Mutating an antibody Fv against a bacterial cysteine peptidase inhibitor

The target is an inhibitor of cysteine peptidase from Pseudomonadota, possibly a single domain of the full protein. The antibody's site on it spans several loops and the strands beside them.

Target sequence: MSDRVVTRNDQGRTITVQTGDAIVLRIEENLSTGYNWDIAAESGPVLALQHSEHVAATGGLMGCSGMRLLHFVAQAPGSQPIRLQLRRPWDPPNQAIDQFSVTVVVN

Starting Fv: VH: EVQLVESGGGLVKPGGSLKLSCAASGFTFSDYFMSWVRQSPEKRLEWVAEVINKPGYTYYPDTLTGRFTISRDNAKNTLYLEMTSLRSEDTAMYYCASDNNDSHYWGQGTLVTVSA VL: DIVMTQSPSSLAVSVGEKVTMSCRSSQSLLKESNNNNFLAWFQQKPGQSPKMLIYWASFRLSGVPDRFTGSGSGTDFTLTISSVQAEDLAVYYCKQYYKGFTFGGGTKLEIK

Numbering runs sequentially along each chain rather than by an antibody scheme. HC and LC mark the antibody's heavy and light chains, and residues without a chain label belong to the target. The site takes in the E29–Y35, M62–S65 and R88–D91 loops, Q95, and strand residues including N36, D38, H54, R68 and I97.

All structures and outcomes here are computed, and none has been checked by experiment. Each design is made from the running best, initially the starting Fv, and compared with it.

1. The first design combines HC F33D and LC F101Y. HC F33 in CDR-H1 rests against T33 and Y35, and LC F101 in CDR-L3 against T33 and W90. Think of the pair as a large downgrade to predicted binding. No reliable pose emerges. Putting a carboxylate where a ring was packed looks costly, but the two mutations cannot be separated.

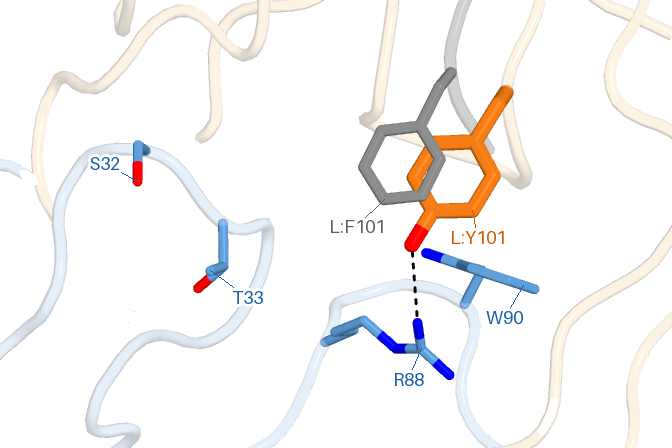
LC F101Y near S32, T33, R88 and W90, with the old side chain gray, the new one orange and target residues blue. The close-ups each come from a single predicted structure, whose polar contacts are dashed; the text follows the consensus of the predictions, so the two can differ.

2. LC Y55F removes the hydroxyl from a framework tyrosine lying against L31 and H54. Predicted binding falls far below the running best. The phenylalanine only grazes S32, G63 and C64, and HC N101 loses its main-chain hydrogen bond with G66. The hydroxyl may help seat the ring, though the tyrosine's contacts do not explain so large a loss.

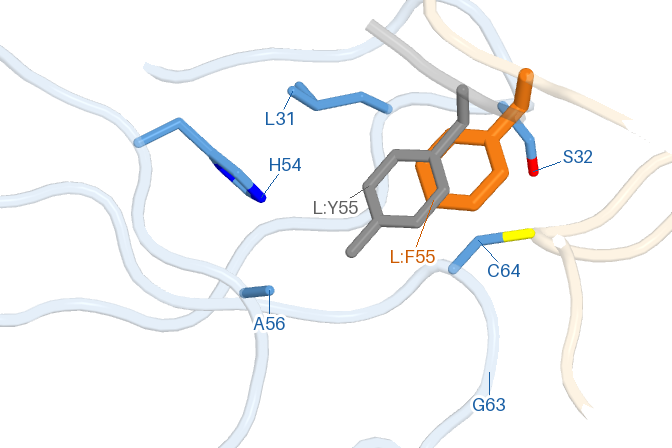
LC Y55F with L31, S32, H54, A56, G63 and C64.

3. LC Y97F and LC Y98L change neighbours in CDR-L3. LC Y97 hydrogen-bonds to the L31 backbone and leans on S32, while LC Y98 covers P89. For this binder, the pair is predicted to be about neutral. Both replacements keep their packing, and as the bond from LC 97 disappears, LC W56 gains one to the L31 backbone, perhaps compensating. The running best is unchanged.

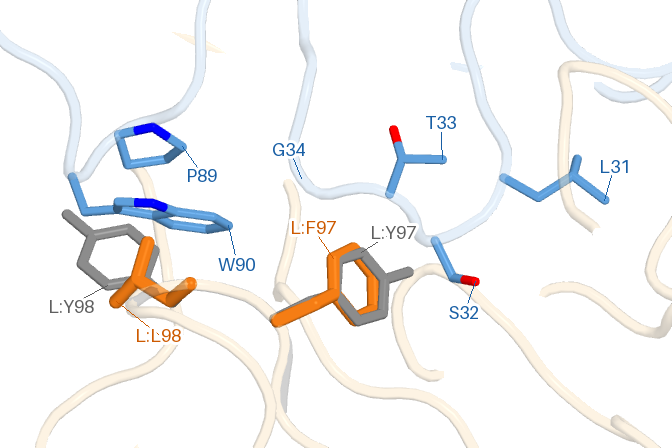
LC Y97F and LC Y98L beside L31–G34, P89 and W90.

4. LC Y97A comes with LC G100L. The tyrosine contacts L31 and S32, and the glycine just brushes W90. Per the model, binding moves sharply downward, and the complex has no dependable pose. Alanine gives up the ring that design 3 retained, while leucine may crowd or strain CDR-L3. Either could be responsible.

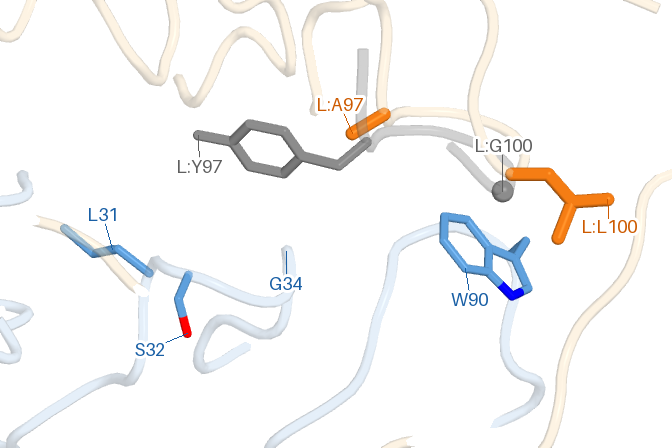
LC Y97A and LC G100L with L31, S32, G34 and W90.

5. HC D99I is paired with LC F38A. HC D99 in CDR-H3 hydrogen-bonds to S32 and touches T33, and LC F38 in CDR-L1 lies across G34, N36 and P89. This amounts to a major downgrade in predicted binding, with no trustworthy pose to inspect. The design removes both a hydrogen-bond acceptor and a broad aromatic surface, and either might matter.

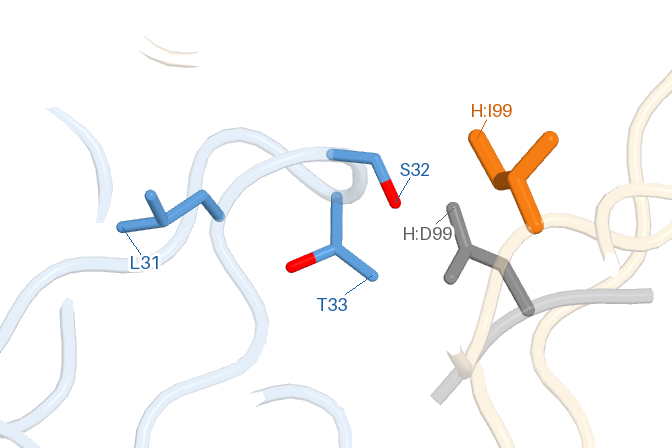
HC D99I next to L31, S32 and T33.

6. HC S103E and LC Y98D each introduce an acid. HC S103 in CDR-H3 is in marginal contact with L31 and M62, and LC Y98 sits on P89. Modelled binding is far down against the running best, and the pose is uncertain. Both carboxylates would face nonpolar residues, which plausibly costs hydration without offering a charged partner.

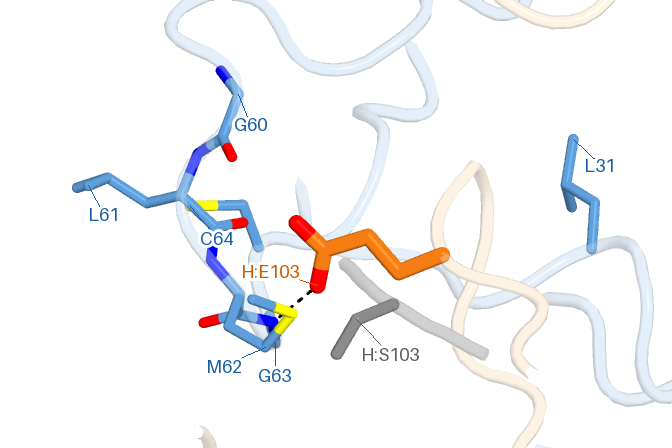
HC S103E near L31 and the G60–C64 stretch.

7. This design carries HC F33W and HC N100L. The phenylalanine meets T33 and Y35, while HC N100 in CDR-H3 makes a main-chain hydrogen bond with L31. For this binder, the combination is expected to hinder binding severely. No convincing pose is found, so I can only suggest that the indole is too bulky or that leucine disturbs the loop's shape.

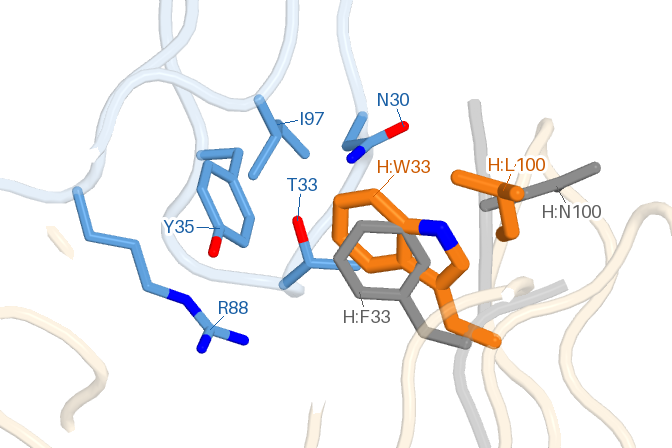
HC F33W and HC N100L laid onto the earlier design's pose, with N30, T33, Y35, R88 and I97.

8. HC Y32F accompanies LC N36I. HC Y32 in CDR-H1 has no persistent target contact, and LC N36 in CDR-L1 hydrogen-bonds to R68. Predicted binding moves downward. Neither new side chain holds on to the target. LC Y55 and LC W56 gain hydrogen bonds, but LC N34 loses its bond to R68, HC N101 its bond to G66, and LC M52 its packing on L31. Perhaps the beta-branched isoleucine unsettles CDR-L1, although the HC mutation may contribute.

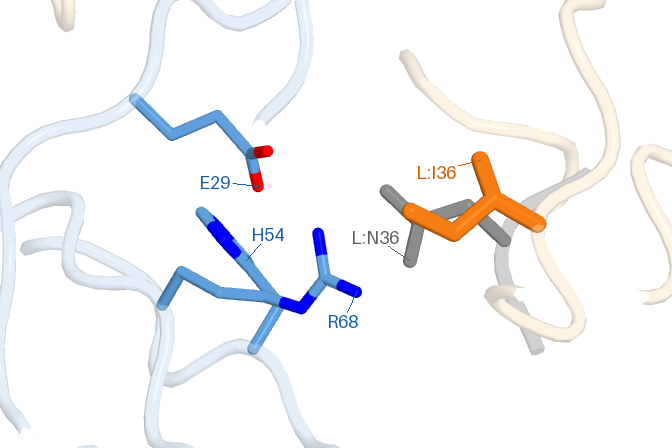
LC N36I with E29, H54 and R68.

9. HC E50G is combined with LC Y97M. HC E50 in CDR-H2 forms a salt bridge with R88, and LC Y97 engages L31 and S32. Count this as a steep downgrade in computed binding. The model cannot place the Fv with any assurance. Glycine cannot pair with R88 and methionine lacks the flat ring, but their shares of the loss are unknown.

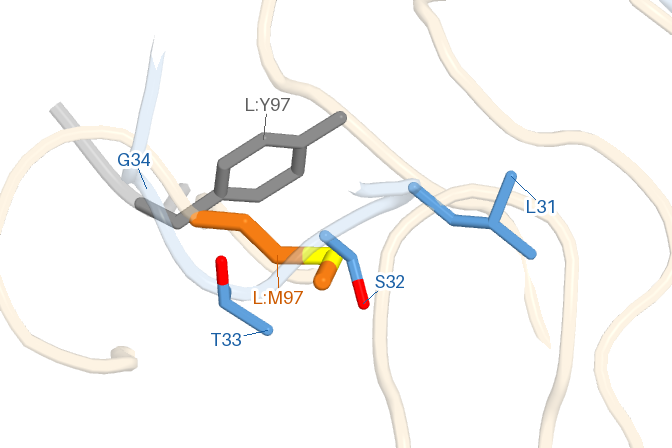
LC Y97M laid onto the earlier design's pose, beside L31, S32, T33 and G34.

10. HC Y57R replaces a CDR-H2 tyrosine that makes no lasting contact with the target. Predicted binding is up, and this becomes the running best. The arginine hydrogen-bonds to both the backbone and side chain of Q95, and LC W56 now packs against N36. A long, flexible donor apparently reaches polar groups that the tyrosine left unused.

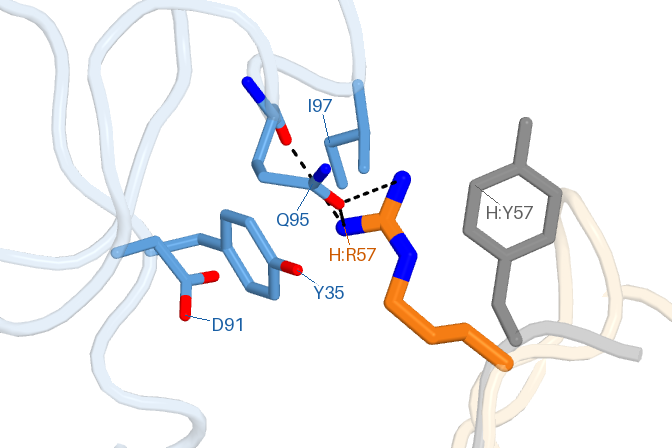
HC Y57R with Y35, D91, Q95 and I97.

11. HC I52L alters a CDR-H2 residue that, in the running best, only skims Y35, R88 and I97. For this binder, the mutation is predicted to be roughly binding-neutral. Leucine settles against Y35, and HC D102 picks up G63, without a clear benefit. Either aliphatic shape seems acceptable, and the isoleucine stays.

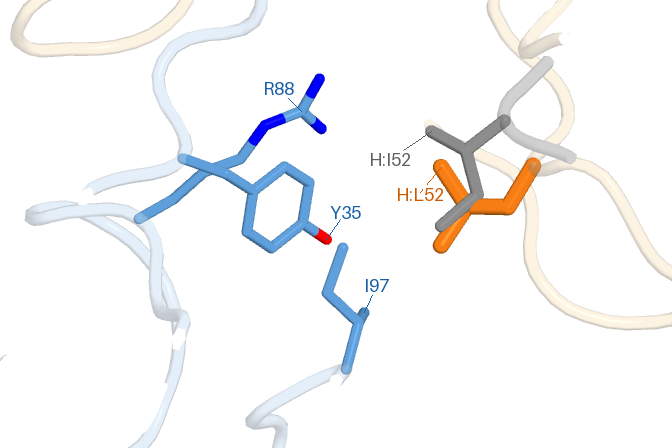
HC I52L among Y35, R88 and I97.

12. HC N101G and HC S103K both lie in CDR-H3. At the outset HC N101 hydrogen-bonds to E28 and, through its main chain, to G66, while HC S103 scarcely reaches L31. Per the model, binding moves upward, and both mutations are carried forward. The glycine makes a main-chain hydrogen bond with L31, and the lysine only brushes G63. Glycine's freedom may let the loop fit more comfortably, but neither mutation is tested alone.

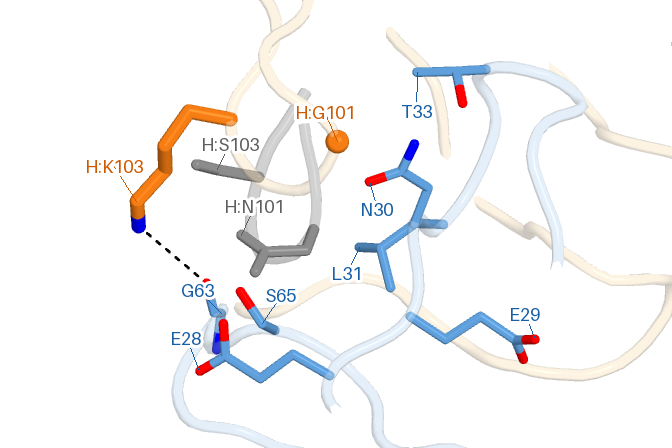
HC N101G and HC S103K with E28–L31, T33, G63 and S65.

13. HC N53P changes a CDR-H2 residue with no regular target contact. Think of it as a neutral mutation for predicted binding. The proline also stays clear of the target, so the loop seems to tolerate the restraint without profiting from it. The mutation is not kept.

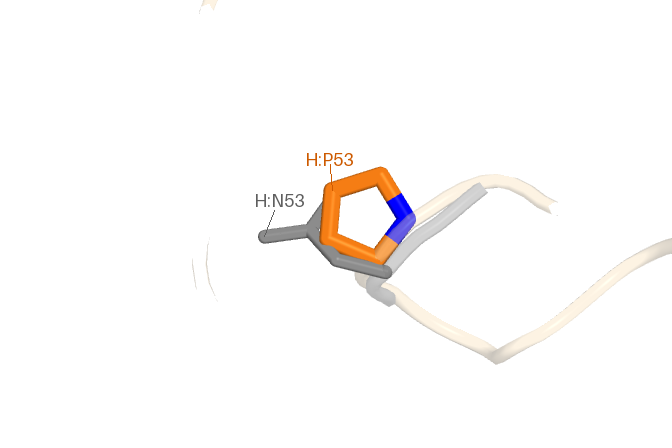
HC N53P, with no target residue near enough to draw.

14. HC R57G is made together with HC D99E. The arginine now hydrogen-bonds to Y35 and the Q95 backbone and packs on Q95, while the aspartate contacts S32 and T33. Predicted binding is down against the running best. Glutamate still bonds to S32 and adds its backbone, but the new glycine holds nothing. HC Y59 lets go of D91, and HC G101 loses its bond with L31. Given design 10, losing the arginine is the likelier cause, though the longer acid could also displace CDR-H3.

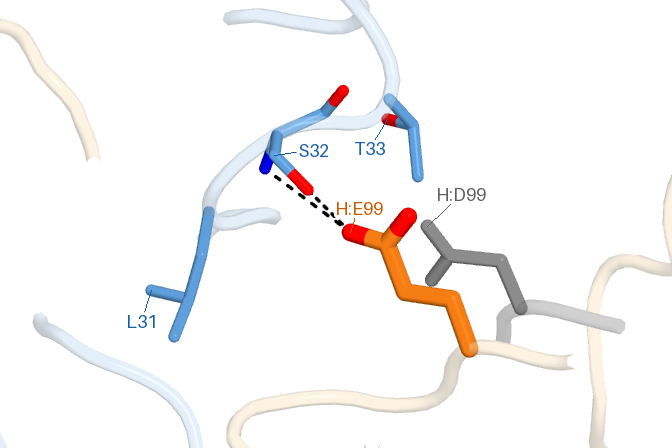
HC D99E beside L31, S32 and T33.

15. LC W56L and LC F59L replace aromatics in CDR-L2. LC W56 hydrogen-bonds to the N30 backbone and rests on H54, and LC F59 covers H54, V55 and A56. Together they are predicted to hinder binding greatly. LC L56 packs on L31 and H54 but offers no side-chain donor, and LC L59 hardly reaches H54. New contacts form around S32, while the bonds from HC D99 to S32, HC G101 to L31 and LC N34 to R68 vanish. The leucines probably cover this strand too poorly to hold the original fit.

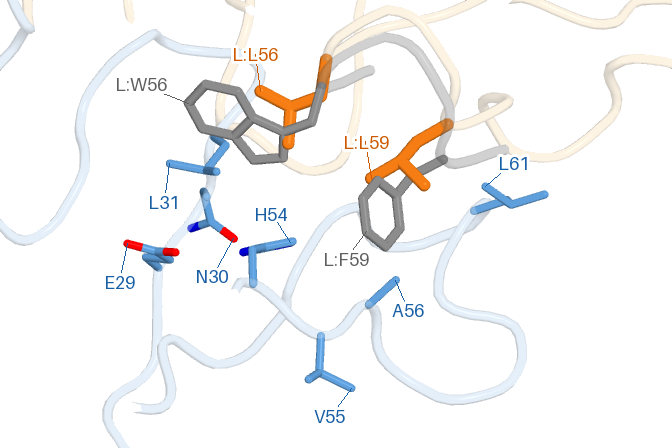
LC W56L and LC F59L with E29–L31, H54–A56 and L61.

16. HC D99L, on its own, replaces the aspartate that bonds to S32 and packs against T33. Computed binding moves downward. Leucine makes only glancing contact with either residue. HC I52 gains Y35, but the bond between HC G101 and L31 goes, as does LC packing on V55 and G34. This position appears to need a hydrogen-bond acceptor, which also fits the isoleucine in design 5.

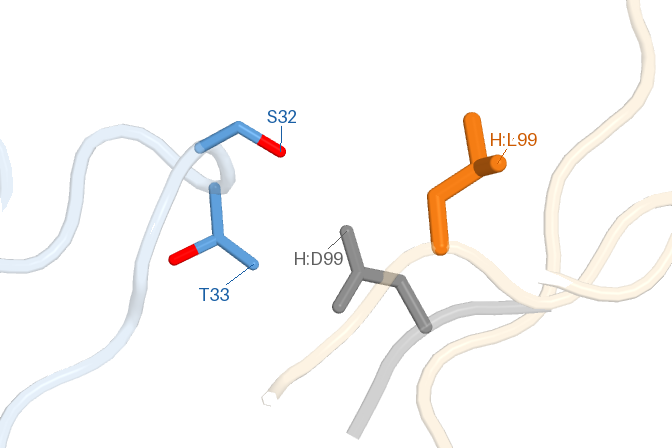
HC D99L with S32 and T33.

17. LC Y97E replaces the tyrosine that bonds to the L31 backbone and now packs on S32 and G34. Read this as a large downgrade to predicted binding. The glutamate merely grazes S32, G34, P89 and W90. CDR-L1 gains contacts with D38, but LC K31 approaches the like-charged R87, and LC W56 loses its bond to N30. Only phenylalanine has been tolerated in place of this tyrosine, so the ring is probably what matters.

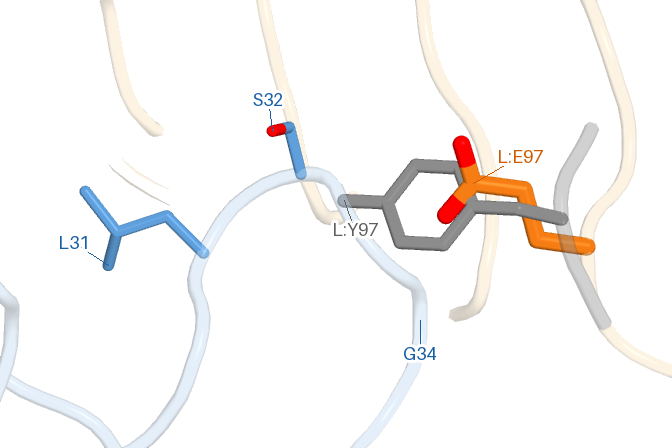
LC Y97E next to L31, S32 and G34.

18. LC N36L comes with LC L61F. The asparagine hydrogen-bonds to R68, and LC L61 in CDR-L2 has no consistent target contact. Predicted binding rises above the running best, and both mutations are kept. LC L36 packs against the target's N36 and H54, while LC F61 and LC W56 close on L31, although LC Y55 leaves H54. The added packing plausibly outweighs the lost bond to R68. Leucine finds contacts that isoleucine missed in design 8, but the accompanying mutations differ, so it cannot take sole credit.

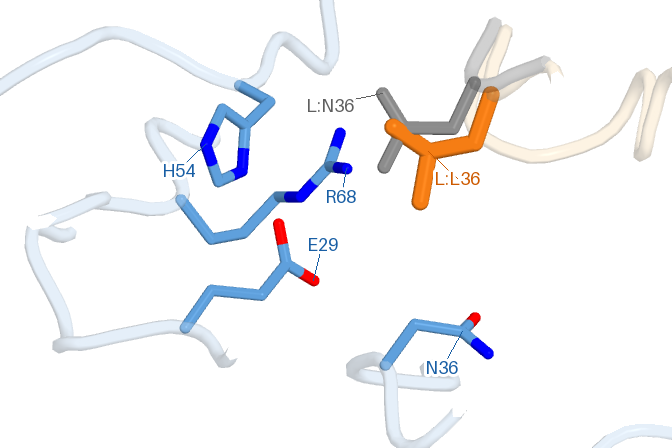
LC N36L with the target's E29, N36, H54 and R68.

The overall best is design 18, carrying HC Y57R, HC N101G, HC S103K, LC N36L and LC L61F. Its predicted binding is far better than that of the starting Fv, and its interface is modelled with confidence.

Final Fv: VH: EVQLVESGGGLVKPGGSLKLSCAASGFTFSDYFMSWVRQSPEKRLEWVAEVINKPGRTYYPDTLTGRFTISRDNAKNTLYLEMTSLRSEDTAMYYCASDNGDKHYWGQGTLVTVSA VL: DIVMTQSPSSLAVSVGEKVTMSCRSSQSLLKESNNLNFLAWFQQKPGQSPKMLIYWASFRFSGVPDRFTGSGSGTDFTLTISSVQAEDLAVYYCKQYYKGFTFGGGTKLEIK

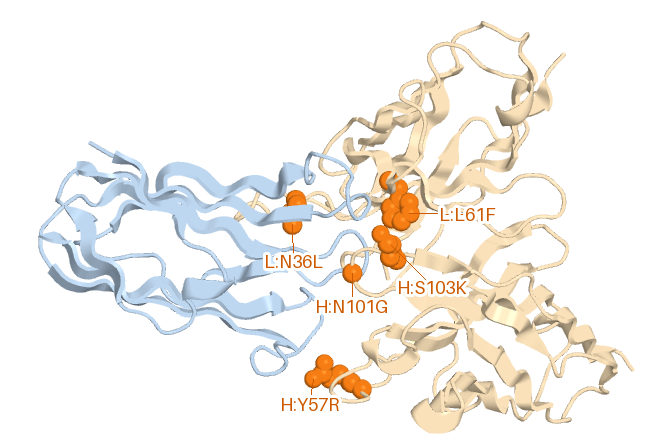
The whole final complex, with the target pale blue, the binder pale orange and side chains that differ from the start as orange spheres.

The predictions favor a binder that surrounds the L31–Y35 segment with rings and well-placed hydrogen bonds. The clearest evidence, from single mutations, supports tyrosine at LC 55 against L31, an aromatic at LC 97 against S32 and G34, an acceptor such as aspartate at HC 99 for S32, and arginine at HC 57 reaching Q95 and Y35.

Paired mutations, less decisively, favor glycine at HC 101 with lysine at HC 103, and leucine at LC 36 with phenylalanine at LC 61 for packing around H54 and L31. They also argue for keeping LC W56 and LC F59 along the H54 strand, HC F33 on T33 and Y35, LC F38 and a nonpolar LC 98 over P89, and HC E50 opposite R88. HC Y59 at D91, LC K31 at D38 and LC N34 at R68 contribute polar contacts but were never varied.

The changes to avoid, on these predictions, are acids against nonpolar surfaces, smaller side chains in place of the rings at LC 38, 56, 59 and 97, an aliphatic residue at HC 99, and removal of the LC Y55 hydroxyl.